The target was a DUF433 domain-containing protein from unclassified Bacteroidota, possibly a single domain of it: MELRRIVSQNPNVHSGDLVFAGTRVPVRHLVAYLKGGDSLDVFLEHFPTVERRQAEAFLEETEHDMEKRLNQEGPRADSASAR

The starting binder was a 124-residue nanobody: QVQLQQSGGGLVQAGGSLRLSCAASGRTSSIVFVGWFRQAPGKEREFVGGILWRPGLTTYADSVRGRFTISRDDAKATVYLQMNSLKPEDTAVYYCATPTTFNGDFRPSDFDIWGQGTQVTVSS

Folding the sequences together gives this model.
Amino acid sequence: MELRRIVSQNPNVHSGDLVFAGTRVPVRHLVAYLKGGDSLDVFLEHFPTVERRQAEAFLEETEHDMEKRLNQEGPRADSASAR
Amino acid sequence: QVQLQQSGGGLVQAGGSLRLSCAASGRTSSIVFVGWFRQAPGKEREFVGGILWRPGLTTYADSVRGRFTISRDDAKATVYLQMNSLKPEDTAVYYCATPTTFNGDFRPSDFDIWGQGTQVTVSS
Repeated sequence: MELRRIVSQNPNVHSGDLVFAGTRVPVRHLVAYLKGGDSLDVFLEHFPTVERRQAEAFLEETEHDMEKRLNQEGPRADSASAR
Repeated sequence: QVQLQQSGGGLVQAGGSLRLSCAASGRTSSIVFVGWFRQAPGKEREFVGGILWRPGLTTYADSVRGRFTISRDDAKATVYLQMNSLKPEDTAVYYCATPTTFNGDFRPSDFDIWGQGTQVTVSS
């Protein structure tokens, strides 16, 4: 799913907070629910303007982005550490 | 149906502290977010801060960040606004509010259940 279908920023929405695209719901609210032990289902019930596909795509993209950032830095920025 | 009953408030010297309470009754299990708003004379209602009930995540307006703290007591279905380092500019009627359906925004028009209001006056 394209990034701009998942999230957006606008200075006029929560002073530029990262929100789910097409909503005014900050993505940090999903993170807070999950950290607090609530399921994705509970979050979606409480924030009905957020689509399940958006929330799932956000979680998948977070993993992918962390992997990409780690690969760009390398295993200690100078050599493979597993050796 | 949720009802909100406020308590606290009053007159305090600049630099002082006050604690406001907002007690919810009725279908309190349906509460998703509780916001605090204030209205100074001749001004529009403005968001002060709020709390996502289940995770306890708090949000604050820039003008009060670091001075005001929001907390909740789940057993009492009550939200607190601890106001420290009060300034004359904080003088206003303070309201707690909760939306029936939370769209993630903090505009007063997005909230439909309101407490009765509590006057806070900060003298210099």

The site spanned helices and loops. The nanobody's CDR2 lay against the target's helical residues Arg28, His29, Ala32 and Tyr33 and reached Asp38, while CDR3 met the target's loop residues His14, Arg24 and Pro48. All three CDRs converged on target Phe47. Nothing was measured in a lab: the structures were predictions, and each effect was judged from a computed assessment of the interface. Each variant was built on, and compared with, the best design so far, called the incumbent.

R54F replaced a CDR2 arginine that formed a salt bridge with target Asp38 and rested against target His46. The variant scored below the starting design and could not be placed reliably on the target. A phenyl ring cannot pair with a carboxylate, so the lost charge was a likely cause.

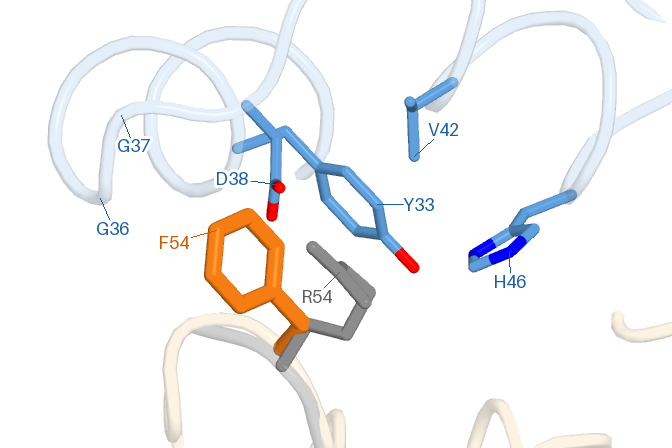
R54F is overlaid on the earlier pose, with the old side chain in gray, the new one in orange and target residues, including Asp38 and His46, in blue. Here and below, any dashes link polar atoms that lie close in one sampled model; the text counts only contacts that most of the models share.

W53P/L57D/F102P changed Trp53, which had no persistent contact, Leu57, which lay against target Arg28 and Ala32, and Phe102, which met target Phe47. These swaps were predicted to destabilize the complex, and no clear binding mode emerged. Hydrophobic packing was probably lost, and the prolines may have distorted both loops.

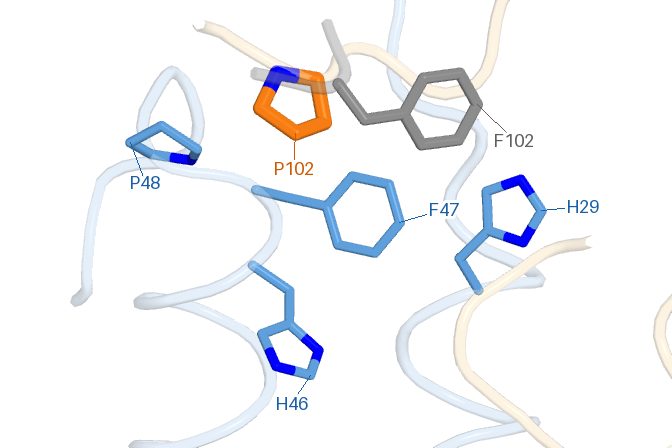
F102P is shown with target His29, His46, Phe47 and Pro48.

In V32N/F106T/R107Q, the original Val32 touched target His46 and Phe47, Phe106 leaned on target His14, and Arg107 had no regular partner. This variant scored below the incumbent, with its placement uncertain. Small polar side chains may have covered the target's rings poorly, though no single swap could be blamed.

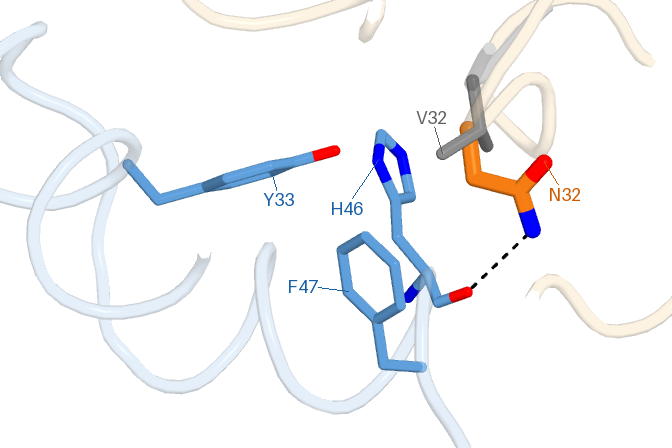
V32N is shown beside target Tyr33, His46 and Phe47.

R54M/F102N/N103L removed the arginine paired with target Asp38, the ring against target Phe47, and an asparagine that grazed target Arg24 and Val25. The combination was predicted to destabilize the complex. Its geometry was unresolved, but giving up a salt bridge and aromatic packing together was a plausible cost.

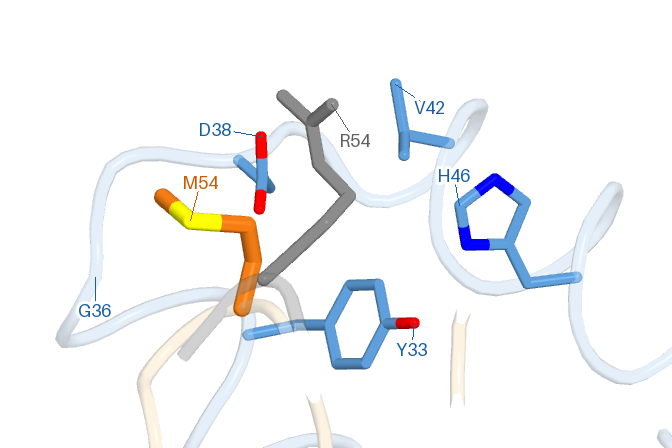
R54M is overlaid on the earlier pose near target Tyr33, Asp38 and His46.

L57D/G104D/F106H altered the leucine on target Arg28 and Ala32 and both partners of target His14: Gly104, which hydrogen-bonded to it through the backbone, and Phe106, which packed against it. The variant scored below the incumbent and gave no dependable pose. Adding charges at closely packed positions may have been unfavorable.

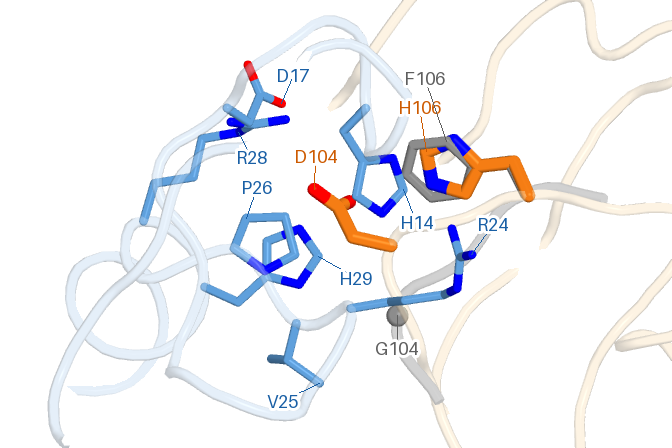
G104D and F106H are overlaid on the earlier pose near target His14, Arg24, Arg28 and His29.

L52I was a lone swap of the CDR2 leucine that sat against target His29 and Phe47. It was predicted to destabilize the complex, and the new contacts could not be established. Isoleucine matches leucine in size and hydrophobicity but branches nearer the backbone, which suggested that shape mattered here.

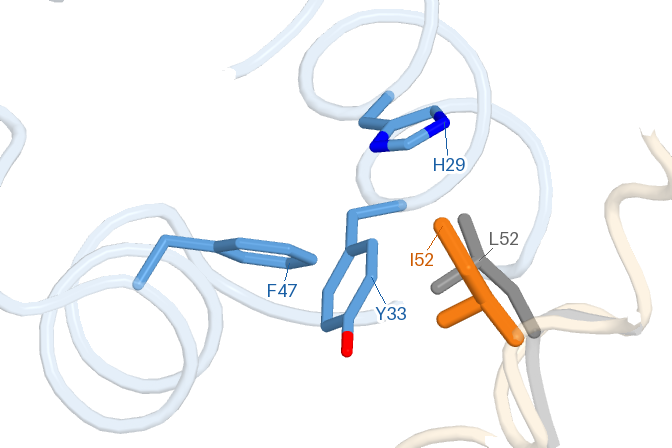
L52I is shown with target His29, Tyr33 and Phe47.

L57E put an acid in place of the leucine touching target Arg28 and Ala32. It scored below the incumbent, without a trustworthy pose. Although glutamate can pair with arginine, this patch probably offered a nonpolar surface, formed by the alanine's methyl group and the arginine's hydrocarbon stem.

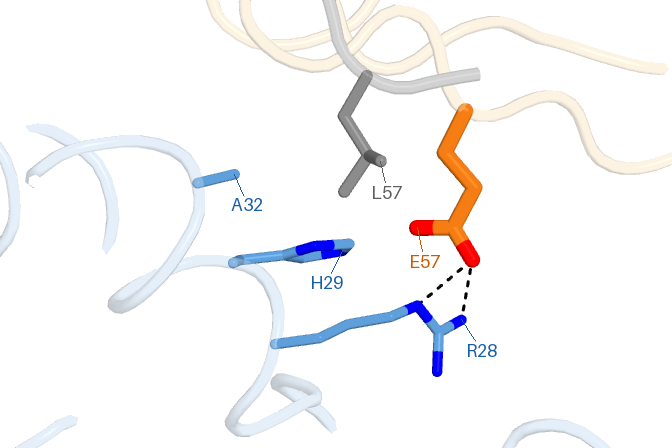
L57E is shown beside target Arg28, His29 and Ala32.

L52F/P55E/F102M changed both Leu52 and Phe102, which shared target Phe47, along with Pro55, which rested on target Ala32 and Tyr33. Together the swaps were predicted to destabilize the complex, and the binder's position became unclear. Crowding at position 52 or charge against a largely nonpolar helix surface could have contributed.

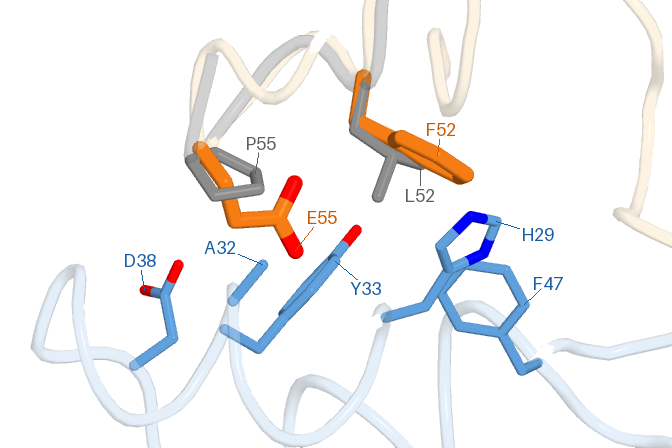
P55E and L52F are overlaid on the earlier pose near target His29, Ala32, Tyr33 and Phe47.

L52T/R54E/G104R replaced the leucine on target His29 and Phe47, the arginine bridging to target Asp38, and the glycine bonded to target His14. The result scored below the incumbent and had no reliable docking geometry. Repulsion between Glu54 and target Asp38 was one possible reason among several.

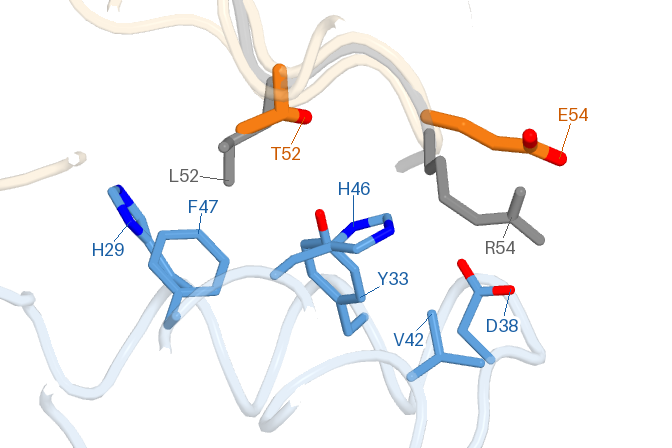
R54E and L52T are overlaid on the earlier pose near target His29, Asp38, His46 and Phe47.

F106Y added a hydroxyl to the CDR3 ring lying against target His14. It scored above the starting design and became the incumbent. Tyr106 kept the same packing, so the contacts did not explain the gain, though a ring with a polar edge may suit a partly exposed histidine.

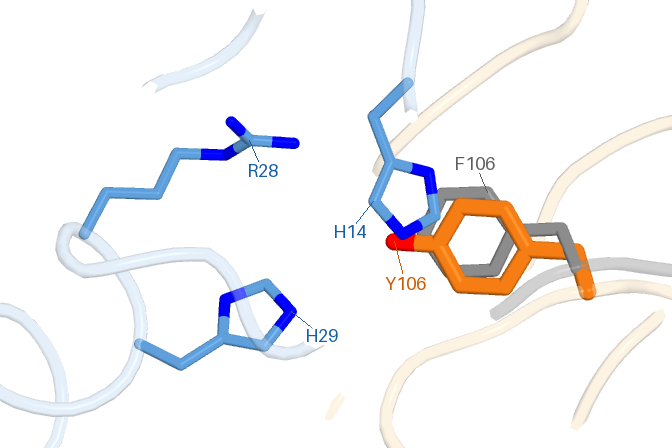
F106Y is shown with target His14, Arg28 and His29.

With Tyr106 carried forward, T101K/N103D/D105S reworked more of CDR3. Thr101 had packed against target Pro48, Asn103 had brushed target Arg24, Val25 and Thr49, and Asp105 had formed a salt bridge with target Arg24. The variant scored below the incumbent. Lys101 found no lasting partner, Asp103 stayed in marginal contact, and Ser105 only skimmed the target arginine. The old interactions appeared to have been surrendered without replacement.

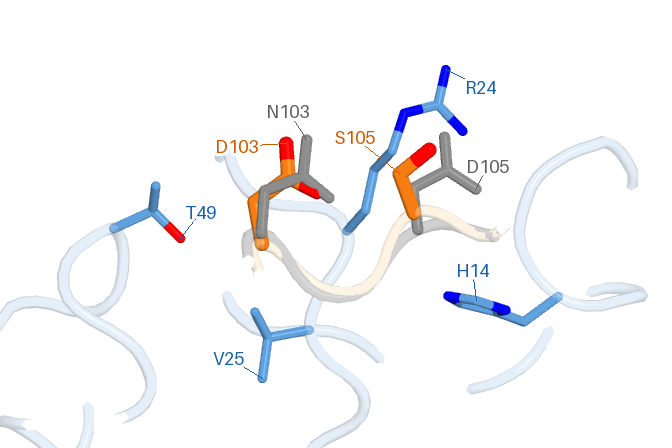
D105S and N103D are shown with target His14, Arg24, Val25 and Thr49.

R54N placed a short, neutral amide where arginine had engaged target Asp38 and His46. It was predicted to destabilize the complex greatly, and no credible pose remained. With an aromatic and a polar replacement each falling short alone, the position seemed to need arginine's charge, its reach, or both.

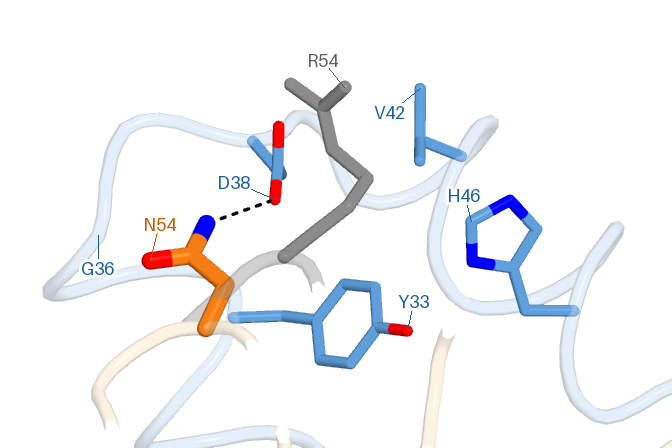
R54N is shown near target Tyr33, Asp38 and His46.

P99V/T101K/D105S changed Pro99, which had no consistent target contact, together with the threonine on target Pro48 and the aspartate paired with target Arg24. This variant scored far above the incumbent and replaced it. Val99 made no regular contact either, and Ser105 only grazed target Arg24, but Lys101 packed against target Pro48 and hydrogen-bonded to the backbone of target Glu45.

Unchanged residues shifted too. Binder Phe102 gained a backbone-to-backbone hydrogen bond with target His46, binder Arg54 moved its packing from target His46 to Tyr33, and binder Arg107 no longer sat near the like charge of target Arg24. Because T101K/D105S had lost ground when combined with N103D, either that aspartate was harmful or removing the proline let CDR3 settle better, and possibly both.

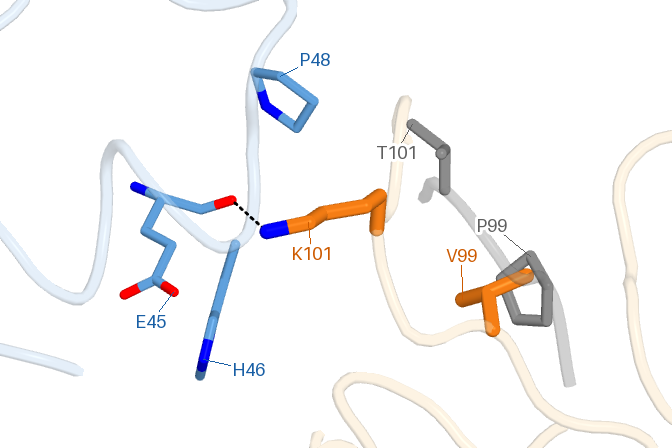
T101K and P99V are shown with target Glu45, His46 and Pro48.

K101T reverted the new incumbent's lysine, which touched target Glu45 and Pro48. It scored about level, and the incumbent kept Lys101. Threonine retained the packing on target Pro48 without the hydrogen bond, so that bond seemed to add little. The preceding gain therefore probably came from P99V, D105S or the pair, neither of which had been tested alone.

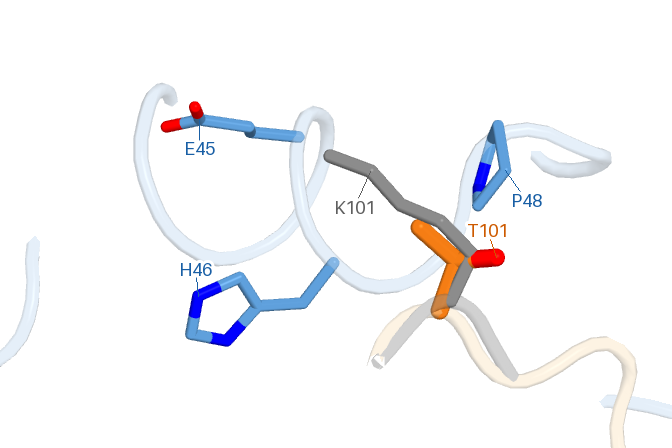
K101T is shown beside target Glu45, His46 and Pro48.

K101P/N103S/G104D replaced that same lysine, the asparagine lightly touching target Arg24, Val25 and Thr49, and the glycine bonded to target His14. The variant scored far below the incumbent. Asp104 kept the backbone bond, packed against target His14, Arg24 and Pro26, and added hydrogen bonds to target Arg24 and His29. Ser103 also made a backbone hydrogen bond to target Arg24, and binder Arg54 regained target His46.

However, Pro101 had no stable contact, binder Leu52 left target Phe47, and binder Phe102 lost its backbone bond to target His46. The new interactions apparently could not make up for the disturbance around target His46 to Pro48.

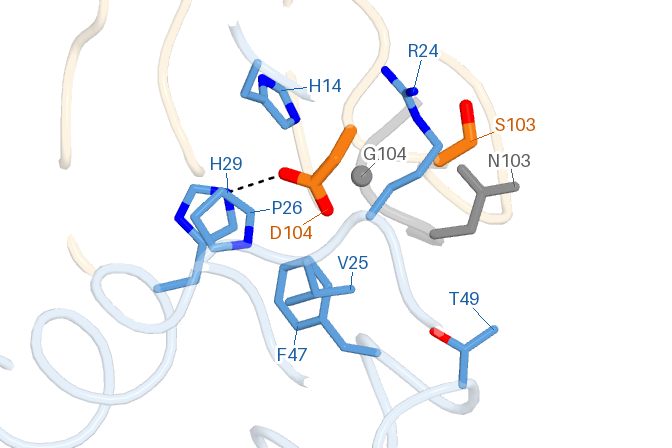
G104D and N103S are shown among target His14, Arg24, Pro26 and His29.

N103Y introduced a large ring where asparagine had made only glancing contact with target Arg24, Val25 and Thr49. It was predicted to destabilize the complex. Tyr103 packed against target Pro48 and Thr49, and binder Phe102 gained contact with target His29. These added contacts did not account for the decline.

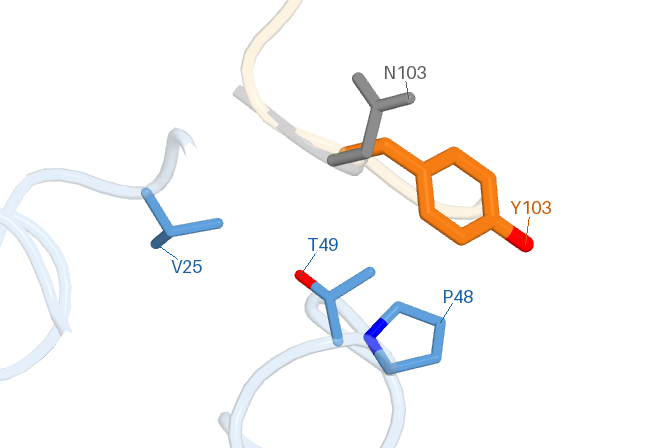
N103Y is shown with target Val25, Pro48 and Thr49.

The best design overall carried P99V/T101K/D105S/F106Y, scored far above the start and had a confidently predicted interface: QVQLQQSGGGLVQAGGSLRLSCAASGRTSSIVFVGWFRQAPGKEREFVGGILWRPGLTTYADSVRGRFTISRDDAKATVYLQMNSLKPEDTAVYYCATVTKFNGSYRPSDFDIWGQGTQVTVSS

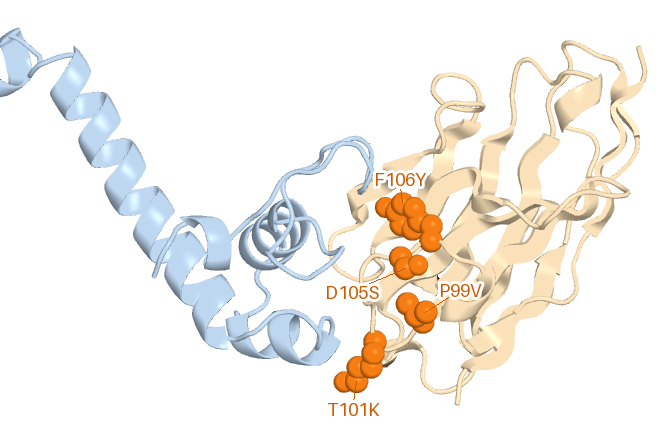
The final complex is shown with the target in pale blue, the binder in pale orange and the side chains that differ from the start as orange spheres.

The predictions favored a binder that surrounded target Phe47 with hydrophobic side chains, here Val32, Leu52 and Phe102, and covered the helix around target Ala32 with nonpolar Pro55 and Leu57. They also favored Arg54 opposite target Asp38, and tyrosine over phenylalanine at position 106 against target His14. Single swaps supported the choices at 52, 54, 57 and 106, whereas those at 32, 55 and 102, and glycine at 104, rested on contacts and combined swaps.

In CDR3, the preferred arrangement combined Val99 with Ser105 and bonded the backbone of Phe102 to target His46. In that setting, position 101 accepted lysine or threonine against target Pro48, and a salt bridge to target Arg24 was unnecessary. The predictions argued against removing Arg54, branching near the backbone at 52, an acid at 57, tyrosine at 103, and combinations that put proline at 101 or 102. Preserving the fit around target His46 and Phe47 appeared to matter more than adding contacts elsewhere.